Client: A phenylalanine stands out on this target, a Phasin domain-containing protein from Burkholderiales, with binder side chains clustered around it.

The target sequence is: MIDKAQAELAKSLFEQTRAAALQAHDAWDMVMKAQKTMMDSMRGMGPPFAMAADQYDKLMDFHSKQYKAALDFMNKMSTEYQQMLSQGKK

The starting 87-residue minibinder is: LFFFFSIESYQAFIRSFFKKRLEEIKESLKKKLRKKYEDELDEETEKEIEEYVEEKAEIGEEMFEIVLTGNIDDKNKEKFLELLKSL

This is the structural model for those sequences.
């Protein structure tokens, strides 16, 4: 019943989904940065705290790379999606 | 303290945040469809709108999971594009 005239709604759904994913990552980044500040302030309390801060830095690096990869992927798919829409829908 | 954040807790947080946003997206889509089909809006049409929105929301969740948990490779790229075509 609902036809290809829904291409505008499909595009809106994709863009809102992309925005939601980015917003979630931004929220997580804020939490991670706050935690990093706390971990860094504790480095001088002794070797166990410095070791924990180092482990946290590695975790932050892993998550940062995941986020960048996800962002790059979403941007690339957005480009390919627009090409599909223009080729199929004109 | 130093195990407060893990890959699993990261993924759980991102999924929870996304699911909350997805409910807002579903309501926005329902509102647009109710306006578009307002001349035919009865219980049957409303049910069709709700089923359509649920179907598309599931596709959106599948696309999100590929980005969150999958390796970004040619297989996942093709799966993602297939899901986009399903919208």
């Amino acid at each position: 019943m609902i036809d290809k005239a829904q291409a505008e709604l499909a595009k809106s759904l994709f863009e809102q989904t992309r925005a939601a994913a980015l917003q979630a990552h931004d929220a997580w980044d804020m939490v991670m940065k706050a935690q990093k500040t706390m971990m860094d302030s504790m480095r001088g309390m002794g070797p166990p705290f410095a070791m924990a801060a180092d482990q946290y830095d590695k975790l932050m690096d892993f998550h940062s790379k995941q986020y960048k990869a996800a962002l790059d992927f979403m941007n690339k798919m957005s480009t390919e999606y627009q090409q599909m829409l223009s080729q199929g829908k004109k | 303290l130093f195990f407060f954040f893990s890959i699993e807790s990261y993924q759980a947080f991102i999924r929870s945040f996304f699911k909350k946003r997805l409910e807002e997206i579903k309501e926005s889509l329902k509102k647009k469809l109710r306006k578009k089909y307002e001349d035919e809006l009865d219980e049957e049409t409303e049910k069709e709108i709700e089923e359509y929105v649920e179907e598309k929301a599931e596709i959106g969740e599948e696309m999100f999971e590929i980005v969150l948990t999958g390796n970004i490779d040619d297989k996942n790229k093709e799966k993602f594009l297939e899901l986009l075509k399903s919208l």

Consultant: That is target Phe73, part of a largely hydrophobic helical surface. All structures and outcomes here are computed, not measured, with each effect coming from a comparison of predicted interfaces.

Client: Binder Ala57 has no steady contact, while Lys77 lies against target Phe73, near the like charge of target Lys76. Does Ala57Val/Lys77Leu enhance binding?

Consultant: No, predicted binding is about unaltered, so the starting design remains the running best. Val57 grazes target Leu13, and Leu77 meets target Met77, which binder Leu81 no longer touches. Any relief from charge repulsion apparently brings no net gain.

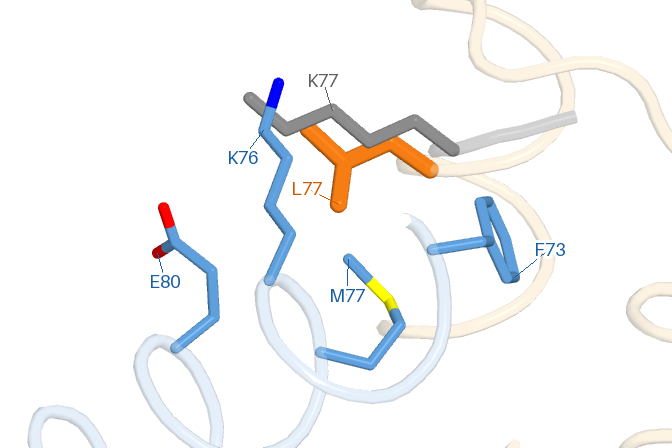
Lys77Leu is shown with target Phe73, Lys76, Met77 and Glu80, the old side chain in gray, the new in orange and the target's in blue. Here and below, any dashes link polar atoms that lie close in one sampled model; a bond that most other predictions lack is treated as absent in the text.

Client: Binder Phe13 rests on target Ala27 and Trp28, and binder Phe80 on target Phe14, Phe73 and Met77. Judge Phe13Val/Phe80Tyr: does binding drop?

Consultant: Yes, predicted binding drops, and the binder cannot be placed reliably. Valine removes a ring and tyrosine brings a hydroxyl to an oily patch; either could be responsible.

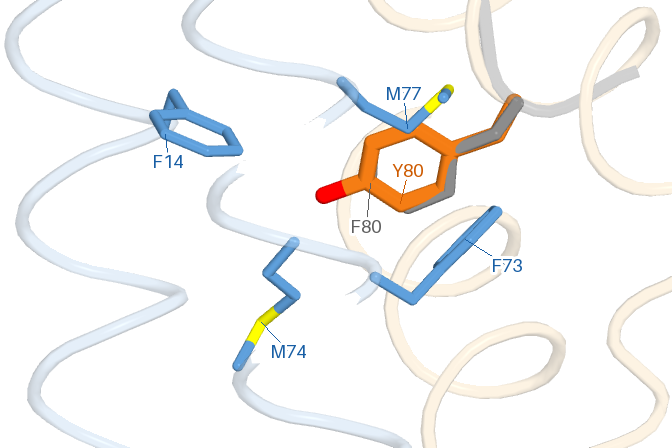
Phe80Tyr is shown with target Phe14, Phe73, Met74 and Met77.

Client: Binder Ser6 brushes target His63, and binder Leu84 sits against target Phe14 and Tyr81. What is expected of Ser6Trp/Leu84Asn?

Consultant: Binding is likely impaired, with no dependable model of the complex. Polar asparagine may suit those aromatic neighbours poorly, or tryptophan may crowd the loop.

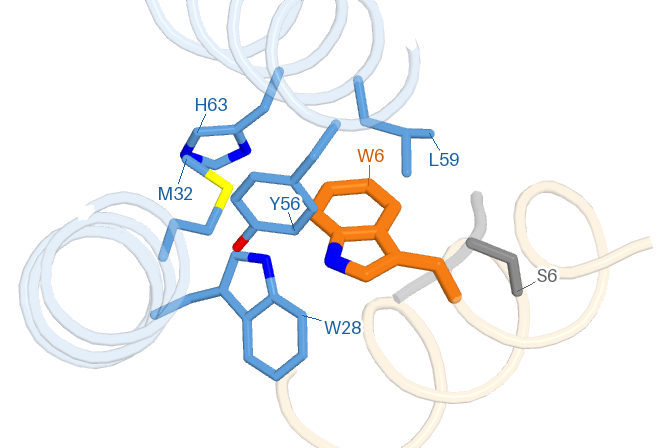
Ser6Trp is shown with target Trp28, Met32, Tyr56, Leu59 and His63.

Client: Binder Asn76, in the third helix, only skims target Phe73. Does Asn76Glu enhance binding?

Consultant: No, modelled binding is essentially unchanged, and the mutation is left behind. Glu76 has no steady partner, suggesting a peripheral position.

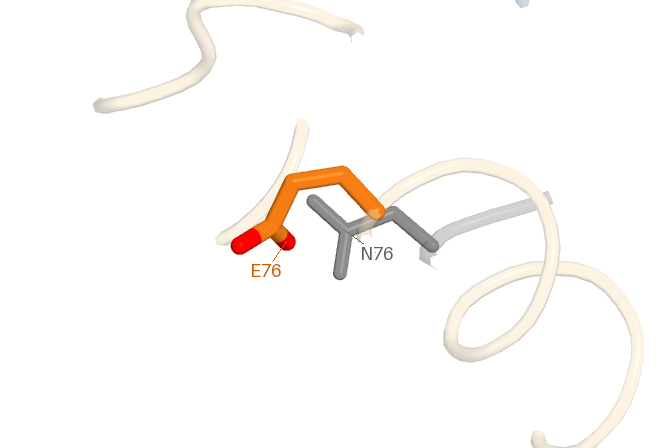
Asn76Glu is shown with no target residue close enough to draw.

Client: Binder Asp74 makes no lasting contact, while terminal Leu87 covers target Ala10, Leu13 and Phe14. Does binding drop with Asp74Glu/Leu87Pro?

Consultant: Yes, it drops in the prediction, and the binder's placement becomes uncertain. Proline probably cannot reach across that hydrophobic patch as leucine does, though the mutations aren't separated.

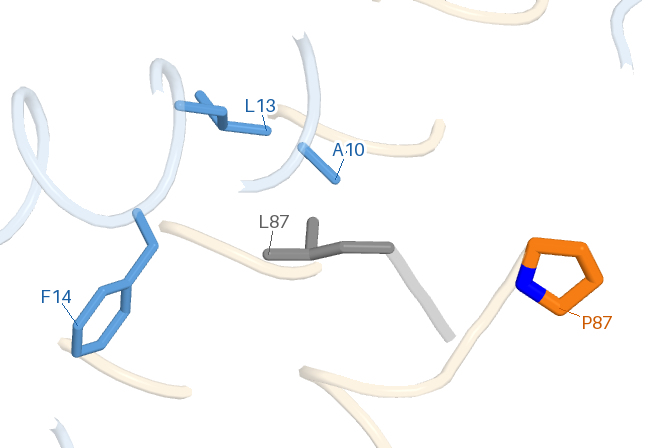
Leu87Pro is laid onto the earlier design's pose, beside target Ala10, Leu13 and Phe14.

Client: Binder Ile14 touches target Ala24, and binder Ile72, in a loop, touches target Phe73. What is the outlook for Ile14Ser/Ile72Tyr?

Consultant: Binding is predicted to improve, making this candidate the running best. Tyr72 spreads over target Ala69, Ala70 and Phe73, and binder Ile66 also reaches Phe73. Ser14 hardly meets Ala24. A broad ring plausibly suits the shallow surface that alanines leave, although serine may contribute too.

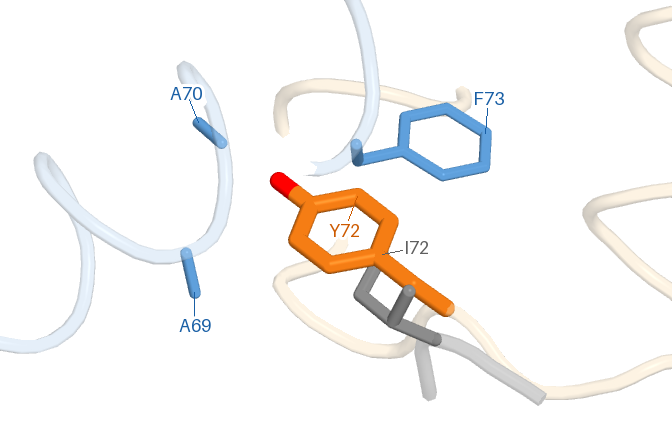
Ile72Tyr is shown with target Ala69, Ala70 and Phe73.

Client: Binder Tyr72 now covers that patch, and binder Tyr52 leans on target Gln6 and Leu9. Does Tyr52Gly/Tyr72Gly enhance binding?

Consultant: No, it reduces predicted binding. The glycines keep only faint contact with Leu9 and Phe73, and a new salt bridge from binder Lys36 to target Glu8 doesn't compensate. Lost ring packing is a likely cause, and glycine may also loosen the second helix.

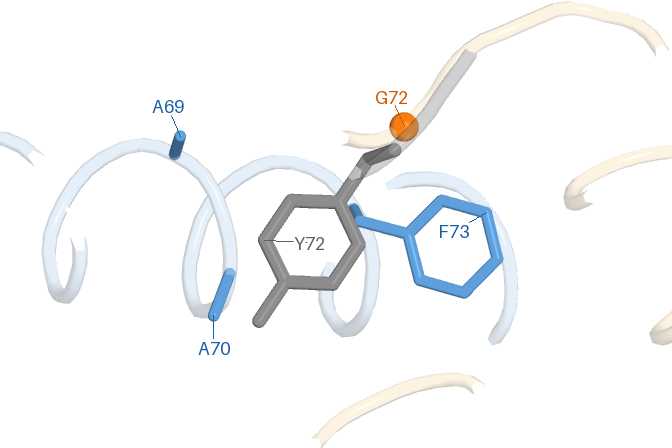
Tyr72Gly is shown with target Ala69, Ala70 and Phe73.

Client: Binder Lys36 grazes target Ala5, and binder Phe80 nestles among target Phe14, Phe73 and Met77. Judge Lys36Leu/Phe80Asn: does binding fall?

Consultant: Yes, computed binding falls. Leu36 finds no steady partner in this candidate, while Asn80 keeps Phe73 and Met77 but loses Phe14. A small polar amide probably fills that hydrophobic pocket poorly.

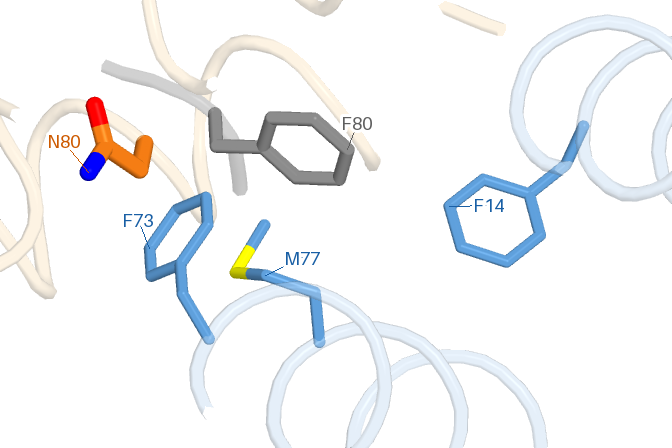
Phe80Asn is shown with target Phe14, Phe73 and Met77.

Client: Binder Gly70 just reaches target Gln66, and binder Leu87 currently rests on target Leu13. How should Gly70Asn/Leu87Tyr compare with the running best?

Consultant: Expected binding is comparable, so neither mutation is kept. Asn70 settles against Gln66, and Tyr87 contacts target Leu13 and Phe14 while hydrogen-bonding to Thr17. The added contacts may only repay the cost of stripping water from polar groups.

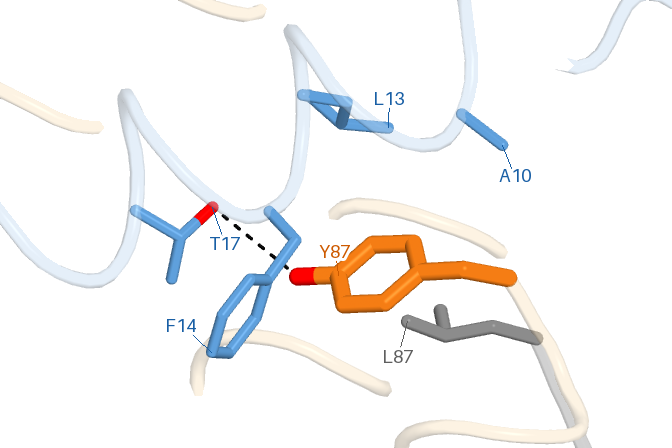
Leu87Tyr is shown with target Ala10, Leu13, Phe14 and Thr17.

Client: Binder Phe17 lies on target Gln23 and Ala24, and binder Phe80 on target Phe14, Phe73 and Met77. Does Phe17Met/Phe80Leu enhance binding?

Consultant: No, it sharply reduces predicted binding, and no trustworthy bound arrangement emerges. Both replacements are hydrophobic, so ring size and shape seem to matter at one or both positions.

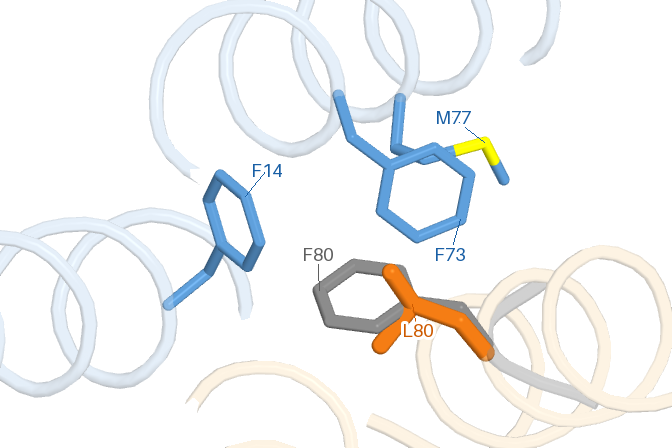
Phe80Leu is shown with target Phe14, Phe73 and Met77.

Client: Binder Phe2 touches target Met42, and binder Phe64 touches target Ala21. Does binding drop with Phe2Gly/Phe64Tyr?

Consultant: No, it holds steady in the prediction, and the running best stays. Gly2 loses its contact, while Tyr64 keeps Ala21. The ring at position 2 looks dispensable and the added hydroxyl tolerable.

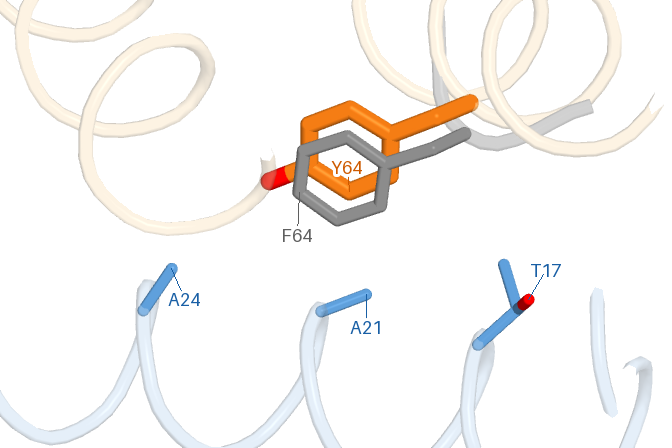
Phe64Tyr is shown with target Thr17, Ala21 and Ala24.

Client: Binder Lys36 skims target Ala5, and binder Tyr72 spans target Ala69, Ala70 and Phe73. Give the expected outcome of Lys36Glu/Tyr72Gly.

Consultant: Binding is likely impaired. Glu36 holds no contact, and Gly72 scarcely reaches Phe73. Both candidates carrying Gly72 fare worse, which points to the ring's value, though neither isolates it.

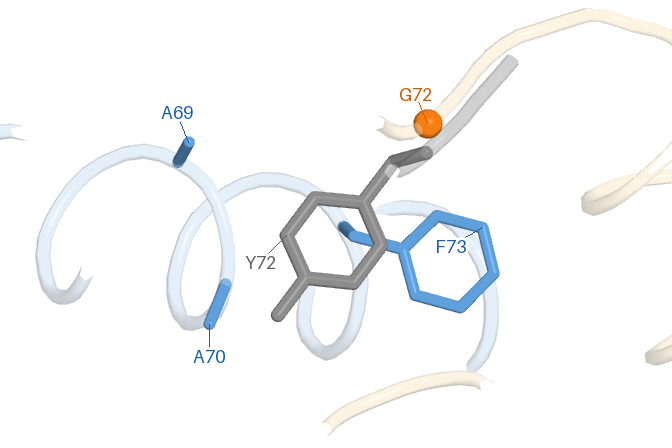
Tyr72Gly is shown beside target Ala69, Ala70 and Phe73.

Client: Binder Lys77 now lies along target Met77 and forms a salt bridge with Glu80, while binder Leu87 meets target Leu13. Does Lys77Ile/Leu87Gly enhance binding?

Consultant: No, modelled binding is greatly reduced, with no reliable placement to inspect. Removing a charge pair and a hydrophobic contact together could explain it. Leucine at 77 is tolerated in the starting background, which casts some suspicion on Gly87.

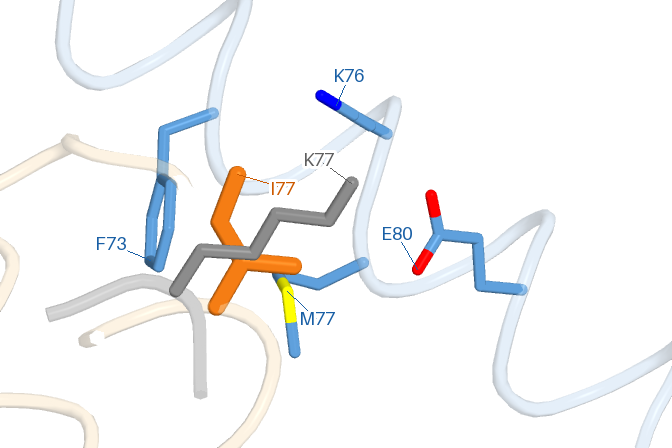
Lys77Ile is shown with target Phe73, Lys76, Met77 and Glu80.

Client: Binder Lys36, in the first helix, still only brushes target Ala5. Judge Lys36Leu alone: does binding drop?

Consultant: No, predicted binding climbs, and this becomes the running best. The Leu36 backbone hydrogen-bonds to target Lys4. Binder Tyr37 gains hydrogen bonds to target Asp3 and the Lys4 backbone, and binder Lys32 gains one to target Ser12. The benefit looks indirect, perhaps from the target's N-terminus settling against the helix. It also implicates Asn80 in the earlier pairing.

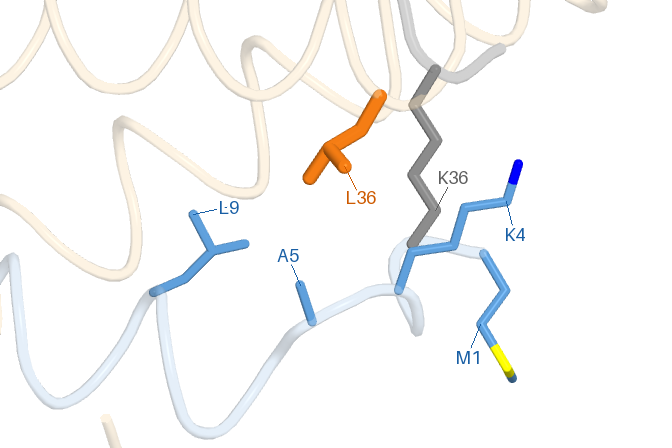
Lys36Leu is shown with target Met1, Lys4, Ala5 and Leu9.

Client: Binder Gly60 hardly reaches target Thr17, and binder Leu84 contacts target Phe14 and Tyr81. What is expected of Gly60Ala/Leu84Ile?

Consultant: Binding is likely improved, and both mutations join the running best. Ala60 takes over Thr17 from binder Met63, while Ile84 touches target Met77 as well as Phe14 and Tyr81. Alanine may steady the helix and isoleucine may fit more closely, but the credit cannot be divided.

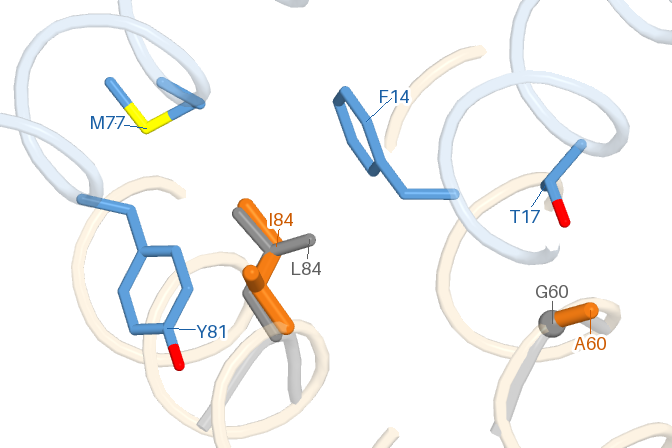
Leu84Ile and Gly60Ala are shown with target Phe14, Thr17, Met77 and Tyr81.

Client: Binder Phe80 still sits among target Phe14, Phe73 and Met77. Does Phe80Ile enhance binding?

Consultant: No, it severely reduces predicted binding. Ile80 touches target Phe73 and Met74 but loses Phe14 and Met77, and distant contacts shift too. This single mutation suggests that the ring is needed to bridge the target's helices, consistent with every other candidate that replaces it.

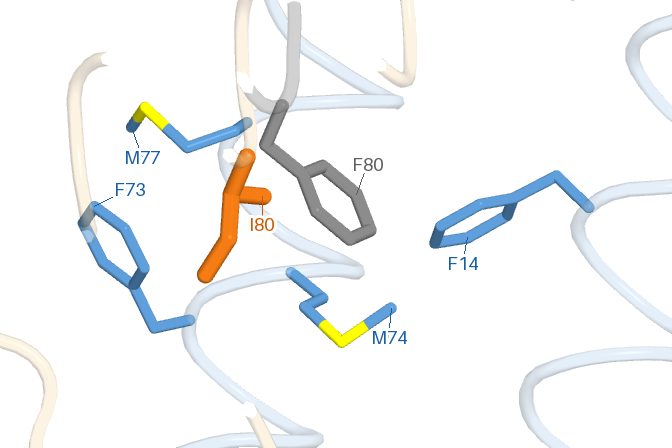
Phe80Ile is shown with target Phe14, Phe73, Met74 and Met77.

Client: Which design is best overall?

Consultant: The one carrying Ile14Ser/Lys36Leu/Gly60Ala/Ile72Tyr/Leu84Ile. It is predicted to bind far better than the start, with a confidently modelled interface.

Its sequence is: LFFFFSIESYQAFSRSFFKKRLEEIKESLKKKLRKLYEDELDEETEKEIEEYVEEKAEIAEEMFEIVLTGNYDDKNKEKFLELIKSL

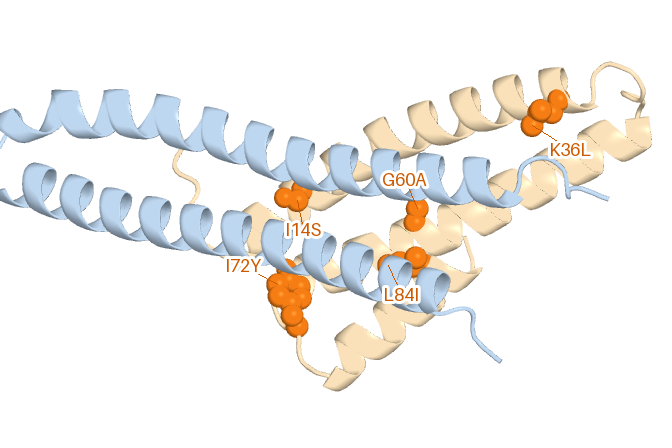
The whole final complex is shown with the target in pale blue, the binder in pale orange and the side chains that differ from the start as orange spheres.

Client: So what does this target want from a binder?

Consultant: The predictions favor closely fitted hydrophobic side chains. The clearest is phenylalanine at binder position 80, joining target Phe14, Phe73 and Met77. Leucine at 36 is also favored, apparently by helping nearby hydrogen bonds to the target's N-terminus. Paired mutations support tyrosine at 72 over target Ala69, Ala70 and Phe73, alanine at 60 against target Thr17, isoleucine at 84 beside target Phe14 and Tyr81, and a large side chain at 87 over target Leu13.

Binder Tyr10, Phe13 and Phe17 form an aromatic face along the target's helix from Gln23 to Val31, though their individual worth is untested. Binder positions 2 and 76 look forgiving.

The predictions argue against replacing Phe80, even with another hydrophobic residue. More tentatively, they disfavor losing the rings at binder positions 13 and 17, glycine at 52 or 72, a polar residue at 84, and glycine or proline at 87.